# Shaping a minibinder for a class III ribonucleotide reductase

The target is a class III ribonucleotide reductase sequence from Halorhodospira halochloris, possibly a single domain of the protein. Its site consists mostly of loops, with contributions from strands and helices, and mixes hydrophobic and charged side chains.

Target sequence: MSAQVLRVGGMTPCSTVDFPDALAAVIYCQGCPWRCHYCHNPELLPARGENQLDWADLLAWLRRRQGLLDAVVFSGGEPTMQPGIVGAVKAVRNLGFKVGLHTAGSYPQRLQEVLAWVDWVAMDIKGEWADYPEVTGVANSAEKARESVEAVKASGVAYELRVLEGVG

The binder has 68 residues and meets the site with two helices and the loop between them.

Starting design: MKNLSPETRDLADRIAILIAEMAANLPELYPGPFGANATLEERLEELAEITAEALGFLERHIERDLAQ

Computed backbone of the complex, before any changes:
């Protein structure tokens, strides 16, 4: 159980722009394997961070917003970096929320697994595949992202591919 | 609210409750992408942004209702 606990570095308690046409909380998962030059959340890059939100307290917080929020979005760093992401998604679904996922596609196998439990996914495309190692700082990132795009397309889940402007 | 759908009236009520709760509990919540390091000023700025965004979202729902 403890080895599967989601590490959370932040939260947005209410958003109208992170899940289509819904009031959503956004959970910012700690850790990201990539080092994109313009990361908006550099505090979330390390696998471990200070002042983490307790997952059980966050679930209790969400329970008190049943009927108020429509959805919960897992974002962050990279949610699929964490082995606990599937269990966390299921727990939130059990509370009755729709689930969204924001991902860069770093872990295609775990992404494929978690997609069985999400209602919507936004995947960031960092530019042309040839540019991925420079943009992300990781040599095999294009291969992972390409596999992840295929997993999203094959999943049947509603999705958006968010292509970064100015990288072409 | 004569021409508003039940869904839009419910949305308005939910937004009001959520904003009031965030304001009442502001020091106890991590606001947004800043995580645990957020200052009180950053939390207040995020609350203001959330409020403006939520009111815009509600306005769009009202406009959809009134257009029908």
């Amino acid at each position: 159980m403890s080895a599967q606990v989601l590490r959370v570095g932040g939260m947005t308690p209410c958003s109208t722009v992170d899940f289509p046409d819904a009031l959503a909380a956004v959970i910012y998962c700690q850790g990201c394997p990539w080092r994109c030059h313009y990361c908006h959340n550099p505090e979330l890059l390390p696998a471990r961070g200070e002042n983490q939100l307790d997952w059980a307290d966050l679930l209790a917080w969400l329970r008190r917003r049943q009927g108020l929020l429509d959805a919960v979005v897992f974002s962050g760093g990279e949610p699929t970096m964490q082995p606990g992401i599937v269990g966390a998604v299921k727990a939130v679904r059990n509370l009755g929320f729709k689930v969204g996922l924001h991902t860069a596609g770093s872990y295609p196998q775990r992404l494929q697994e978690v997609l069985a439990w999400v209602d919507w996914v936004a995947m960031d495309i960092k530019g042309e595949w040839a540019d991925y190692p420079e943009v992300t700082g990781v040599a095999n990132s294009a291969e992972k992202a390409r596999e992840s795009v295929e997993a999203v397309k094959a999943s049947g889940v509603a999705y958006e591919l968010r292509v970064l402007e100015g990288v072409g | 609210m004569k021409n508003l759908s039940p869904e839009t009236r419910d949305l308005a009520d939910r937004i009001a409750i959520l904003i009031a709760e965030m304001a009442a509990n502001l020091p106890e919540l991590y606001p947004g992408p800043f995580g645990a390091n957020a200052t009180l000023e950053e939390r207040l700025e995020e609350l203001a942004e959330i409020t403006a965004e939520a009111l815009g979202f509600l306005e769009r729902h009202i406009e959809r209702d009134l257009a029908q």

All structures and outcomes here come from computational prediction, not from an assay. Each trial makes substitutions in the current lead, initially the starting design, and is judged against it. Residues belong to the binder unless marked as the target's.

## 1. What does p.Arg14Asn + p.Pro33Arg + p.Glu53Asn do?

Result: It is predicted to be strongly deleterious. Arg14, in the first helix, forms a salt bridge with target Asp70 and packs against target Leu23; the shorter, uncharged asparagine does neither. In the second helix, Asn53 keeps only part of glutamate's hold on target Thr16. Loop residue 33 still touches target Tyr28, so the helix substitutions are the likelier causes.

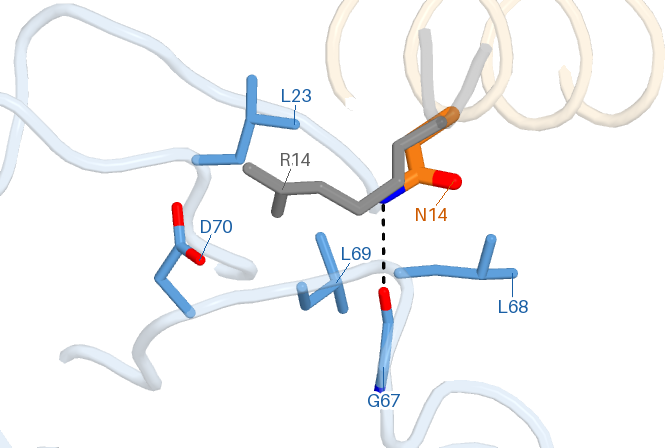
The p.Arg14Asn substitution, with the old side chain gray, the new one orange, and target residues including Leu23 and Asp70 blue. Each close-up shows one of several predicted models, with close polar atoms joined by dashes; some don't hold up in repeat predictions, and the text doesn't count them.

## 2. How does p.Glu21Asp + p.Gly35Ala + p.Ala36Arg fare?

Result: The predicted effect is neutral, so the lead stays. Aspartate, though shorter, preserves the first helix's salt bridge to target Arg65. In the loop, Ala35 gives up only a glancing contact, while Arg36 reaches target Leu53 without a net gain.

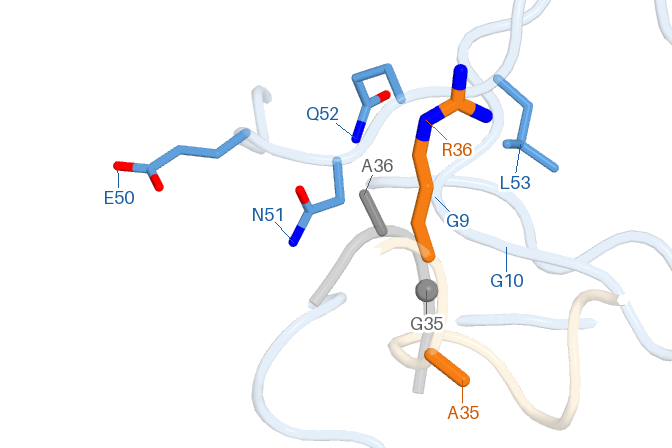
Substitutions p.Ala36Arg + p.Gly35Ala with target Gly9, Gly10, Asn51 and Leu53.

## 3. What happens with p.Glu46Asp + p.Ile50Lys?

Result: This pair is predicted to be deleterious. Ile50 covers target Pro13 and Cys14, whereas lysine shifts to target Thr12, and nearby Glu53 loses its side-chain hydrogen bonds to target Thr16. Glu46 hardly engages the target, which suggests that the trouble is placing a charge on a nonpolar patch.

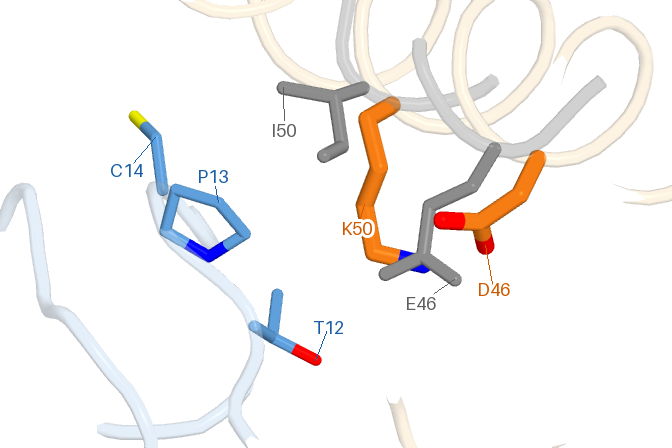
Substitutions p.Ile50Lys + p.Glu46Asp beside target Thr12, Pro13 and Cys14.

## 4. What comes of p.Leu18Trp + p.Met22Tyr + p.Glu46His?

Result: The prediction is strongly deleterious, with no reliable placement of the binder. In the lead, Leu18 nestles against target Leu68 and Leu69, and Met22 against target Pro13 and Cys14. Large rings may crowd these spots, though no dependable contacts confirm it.

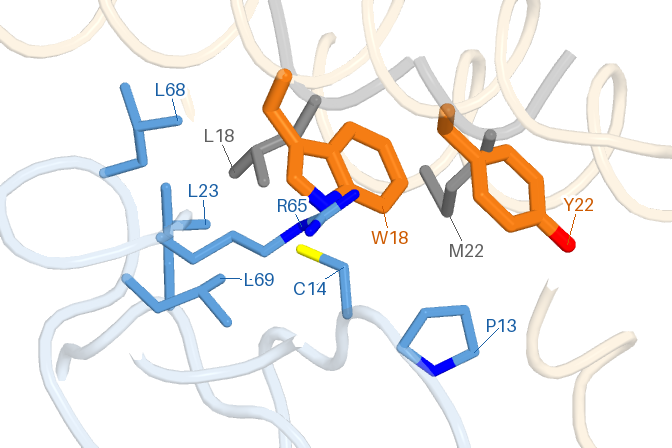
Substitutions p.Leu18Trp + p.Met22Tyr with target Pro13, Cys14, Leu68 and Leu69.

## 5. How about p.Tyr30Ile + p.Ala36Glu + p.Phe57Ile?

Result: Together they are predicted to be strongly deleterious. Phe57, in the second helix, spans target Thr16, Asp21, Ala22 and Leu23; isoleucine reaches only the threonine. Glu36 also brings a negative charge near target Glu43. Lost packing and repulsion may both outweigh Ile30's added contact with target Met11.

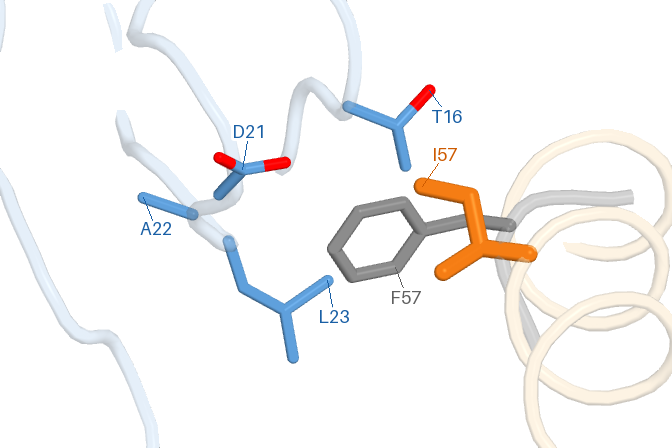
Substitution p.Phe57Ile beside target Thr16, Asp21, Ala22 and Leu23.

## 6. What follows from p.Arg14Ile + p.Leu18Trp + p.Phe57Glu?

Result: A strongly deleterious effect is predicted, and the binder's position becomes uncertain. Isoleucine cannot pair with target Asp70, tryptophan adds bulk, and glutamate replaces a ring beside the acidic target Asp21. Any of these could contribute.

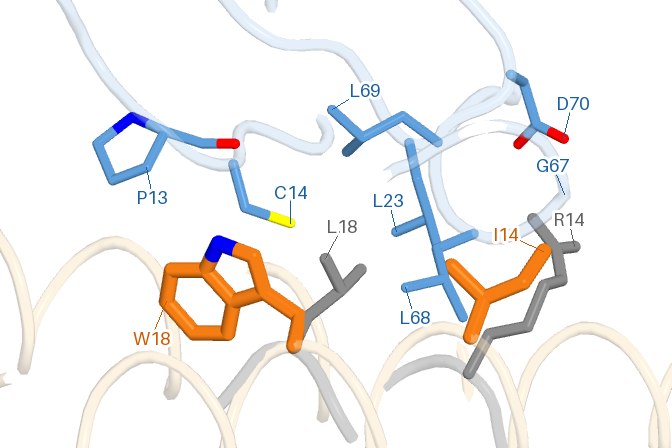
Substitutions p.Arg14Ile + p.Leu18Trp, overlaid on the lead's pose, with target Leu68, Leu69 and Asp70.

## 7. What does p.Glu21Asp + p.Tyr30Gly + p.Gly32Gln do?

Result: It is predicted to be neutral and is not kept. The bridge to target Arg65 survives, but Tyr30's contact with target Leu53 and Gly32's backbone hydrogen bond to target Met11 disappear. These loop contacts seem dispensable here.

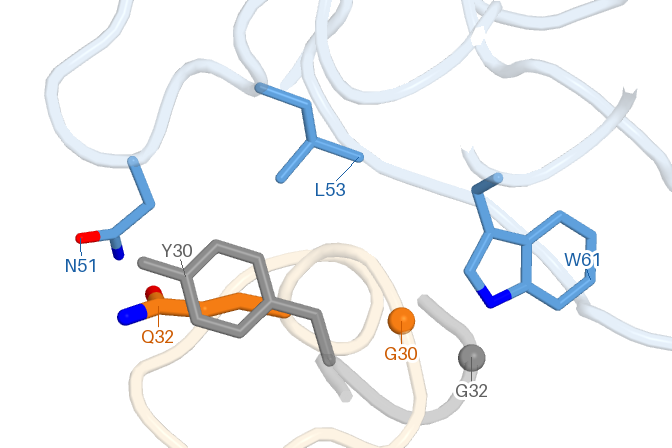
Substitutions p.Gly32Gln + p.Tyr30Gly with target Asn51, Leu53 and Trp61, the old binder overlaid on the new pose.

## 8. How does p.Glu21Asp + p.Gly32Pro compare?

Result: The prediction is neutral, leaving the lead unchanged. Proline has no backbone NH to donate, and position 32 exchanges its hydrogen bond with target Met11 for packing against target Tyr28. Tyr30's backbone takes over the bond, perhaps compensating, while Asp21 still pairs with target Arg65.

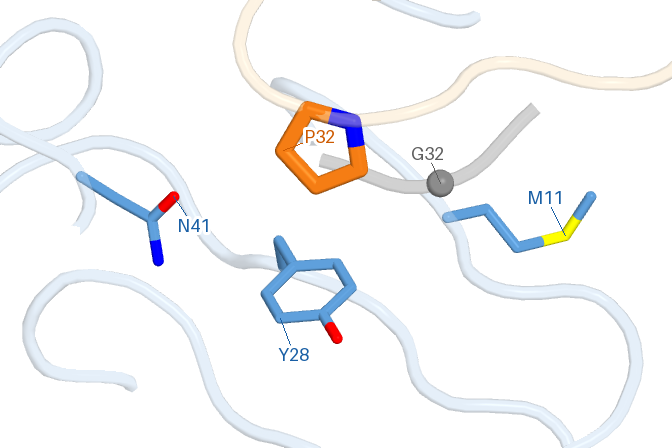
Substitution p.Gly32Pro with target Met11, Tyr28 and Asn41, the old binder overlaid on the new pose.

## 9. What about p.Leu29Phe + p.Ala36Lys + p.Glu53Gln?

Result: This set is also predicted to be neutral and is left behind. Position 29 moves from target Trp61 to target Pro13, and position 36 from target Asn51 to target Leu53. Gln53 loses the hydrogen bonds to target Thr16, so either they are not essential or the loop changes offset them.

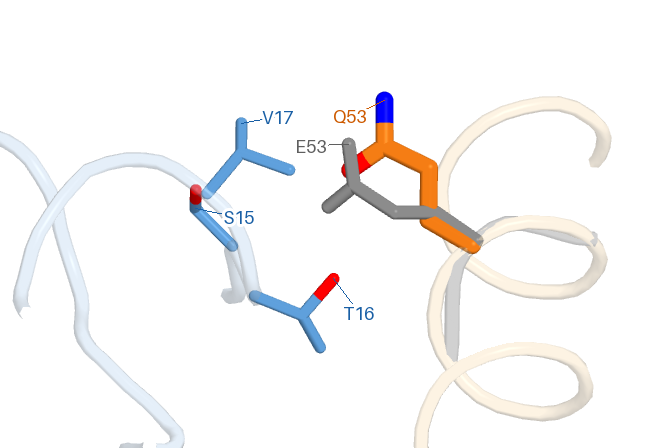
Substitution p.Glu53Gln beside target Ser15, Thr16 and Val17.

## 10. What happens with p.Tyr30Pro + p.Phe34Ser?

Result: The pair is predicted to be beneficial and becomes the current lead. Where tyrosine touches target Leu53, Pro30 sits against target Met11 and Trp61, and Pro31 gains a backbone hydrogen bond to that methionine. Proline may brace the loop in a suitable shape. Ser34, grazing target Glu43, replaces a hydrophobic ring with no consistent target partner and may also help.

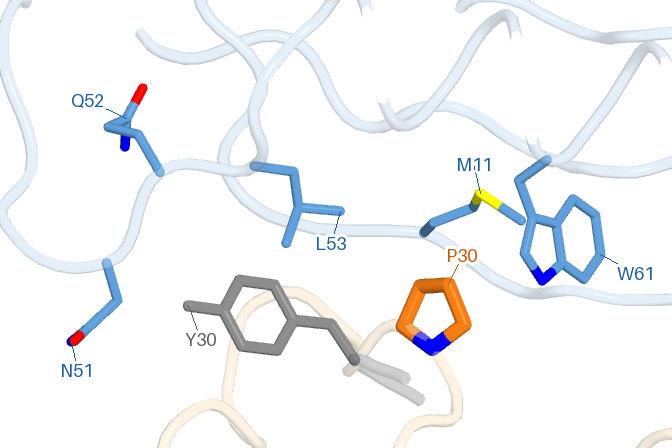
Substitution p.Tyr30Pro with target Met11, Leu53 and Trp61.

## 11. How does p.Arg14Ile + p.Glu21Lys + p.Phe57Glu fare?

Result: Against the new lead, it is predicted to be strongly deleterious, and no trustworthy pose emerges. Target Asp70 and Arg65 both lose their salt-bridge partners. Like charges would also meet at target Arg65 and Asp21, a plausible further cost.

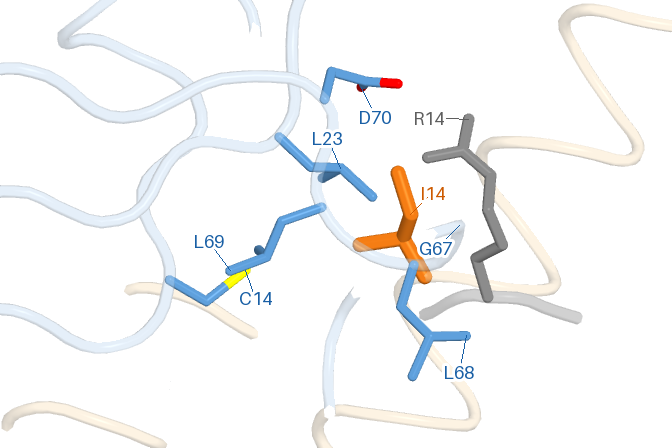
Substitution p.Arg14Ile, overlaid on the lead's pose, with target Leu23, Leu68 and Asp70.

## 12. What comes of p.Arg14His + p.Ile17Lys + p.Glu53Asn?

Result: The predicted effect is strongly deleterious. His14 loses arginine's bridge to target Asp70 and its hydrogen bond to the backbone of target Leu68, while Asn53 only brushes target Thr16. Lys17 retains isoleucine's contact with target Leu68, so weakened polar contacts on both helices are the likelier explanation.

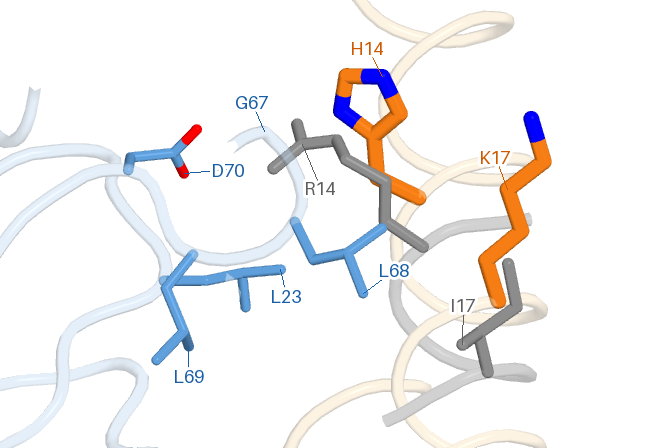
Substitutions p.Arg14His + p.Ile17Lys near target Gly67, Leu68 and Asp70.

## 13. What does p.Leu11Val + p.Leu18Tyr do?

Result: It is predicted to be deleterious. The shorter Val11 no longer reaches target Leu23. Tyr18 leaves target Leu68 but gains contacts with target Pro13, Cys14 and Trp61, including a hydrogen bond to the proline's backbone. These apparently do not make up for the leucine packing.

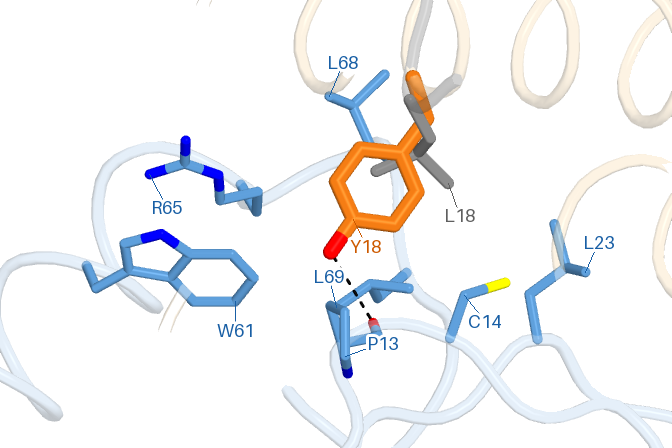
Substitution p.Leu18Tyr among target Pro13, Trp61, Leu68 and Leu69.

## 14. How about p.Arg14Met + p.Ile15Leu + p.Pro30Asn?

Result: A strongly deleterious outcome is predicted, with the pose unresolved. Methionine is long but has no charge to offer target Asp70. Reshaping position 15 against target Leu23, or removing the proline beside target Met11 and Trp61, could add to the loss.

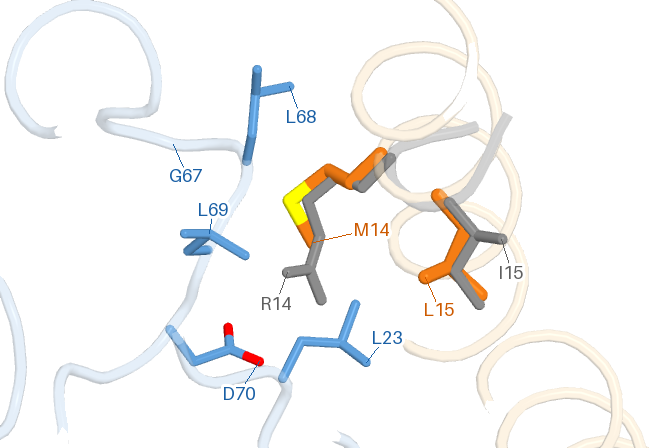
Substitutions p.Arg14Met + p.Ile15Leu with target Leu23, Leu68 and Asp70.

## 15. What follows from p.Arg14Phe + p.Ile15Leu?

Result: This too is predicted to be strongly deleterious. Even with Pro30 intact, the binder cannot be placed reliably. Phenylalanine cannot reproduce arginine's polar contacts, making it the main suspect, although the milder substitution at 15 is not tested alone.

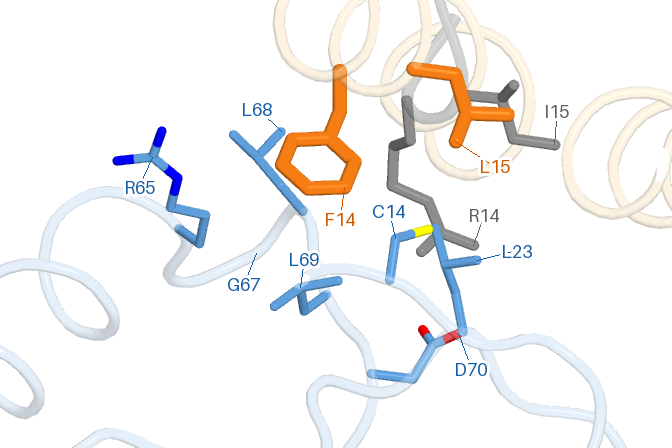
Substitutions p.Arg14Phe + p.Ile15Leu near target Leu23, Leu68 and Asp70.

## 16. How does p.Ile17Met + p.Met22Trp + p.Ile50Trp compare?

Result: The prediction is strongly deleterious. Local contacts explain little: Met17 still meets target Leu68, and the tryptophans between them cover target Pro13 and Cys14. However, Gly32 loses its bond to target Met11 and Pro33 leaves target Leu44, hinting that the extra bulk displaces the loop.

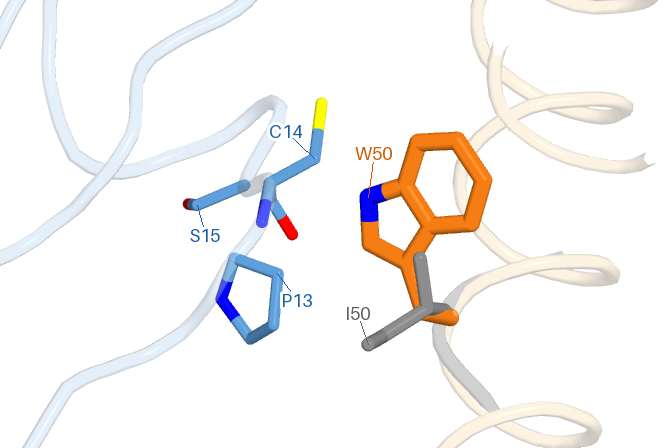
Substitution p.Ile50Trp beside target Pro13, Cys14 and Ser15.

## 17. What happens with p.Glu21Asp + p.Met22Gly?

Result: The pair is predicted to be strongly deleterious. Asp21 keeps its salt bridge, as in the earlier neutral trials, which points to Gly22. Glycine removes methionine's packing against target Pro13 and may loosen the helix; Ile15, Leu29 and Pro33 lose contacts too.

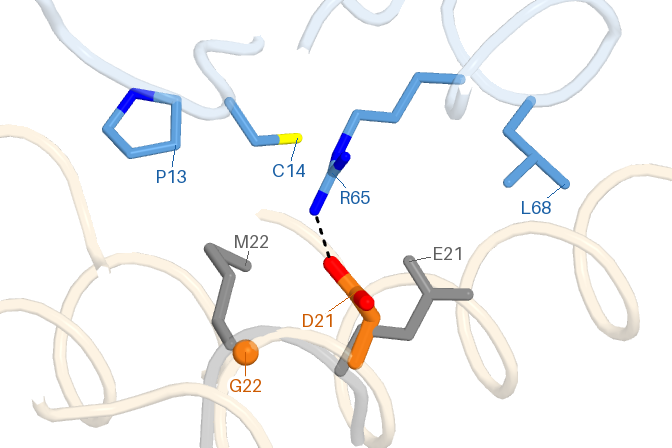
Substitutions p.Glu21Asp + p.Met22Gly with target Pro13, Cys14 and Arg65.

## 18. What about p.Arg14Met + p.Leu29Tyr + p.Ile50His?

Result: These are predicted to be strongly deleterious, leaving no dependable pose. Target Asp70 again loses its partner, and more polar rings replace two aliphatic side chains around target Pro13. Either change could be responsible.

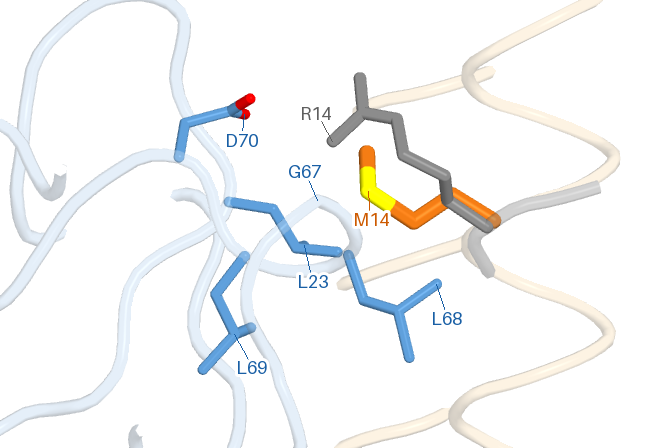
Substitution p.Arg14Met with target Leu23, Leu68 and Asp70.

## 19. What does p.Asn3Gly + p.Glu21Asp + p.Gly32Pro do?

Result: It is predicted to be beneficial and becomes the current lead. Asp21 holds target Arg65. Pro32 gives up a backbone bond to target Met11, but Leu29 gains target Trp61 and Pro33 gains target Gly10. The substitutions at 21 and 32 are neutral in trial 8, so they may work better in the loop containing Pro30. Position 3 makes no lasting target contact before or after, though an indirect effect remains possible.

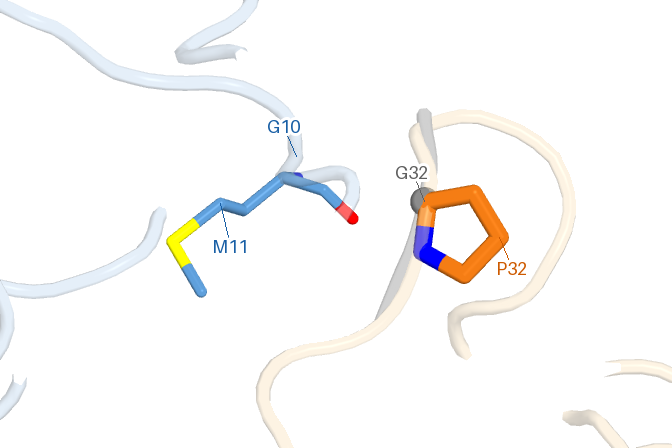
Substitution p.Gly32Pro beside target Gly10 and Met11.

## What this target wants

The best design is the lead from trial 19, carrying p.Asn3Gly + p.Glu21Asp + p.Tyr30Pro + p.Gly32Pro + p.Phe34Ser. It is predicted to be far better than the start, with a confidently modelled interface.

Final design: MKGLSPETRDLADRIAILIADMAANLPELPPPPSGANATLEERLEELAEITAEALGFLERHIERDLAQ

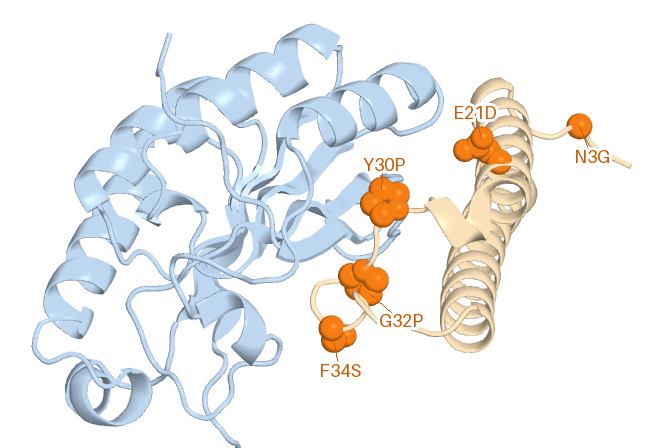
The whole final complex, with the target pale blue, the binder pale orange and side chains that differ from the start as orange spheres.

On the first helix, the predictions favor arginine at 14, facing target Asp70, and either acid at 21, facing target Arg65. Every variant lacking Arg14 fares much worse, although each carries other substitutions. Medium-sized hydrophobic side chains appear to suit the packing positions: 11 and 15 against target Leu23, 17 and 18 around target Leu68, and 22 and 50 around target Pro13.

On the second helix, the predictions favor retaining aromatic Phe57. Glu53 bonds to target Thr16, though glutamine is tolerated in one combination. His61 and Arg64 engage target Asp21 but remain untested.

The connecting loop offers the most freedom, and the favored version is rich in proline, lying against target Met11 and Trp61 with a backbone hydrogen bond to the methionine. The predictions argue against large rings at 18, 22 and 50, glycine at 22, lysine at 50, and like charges facing each other across the interface.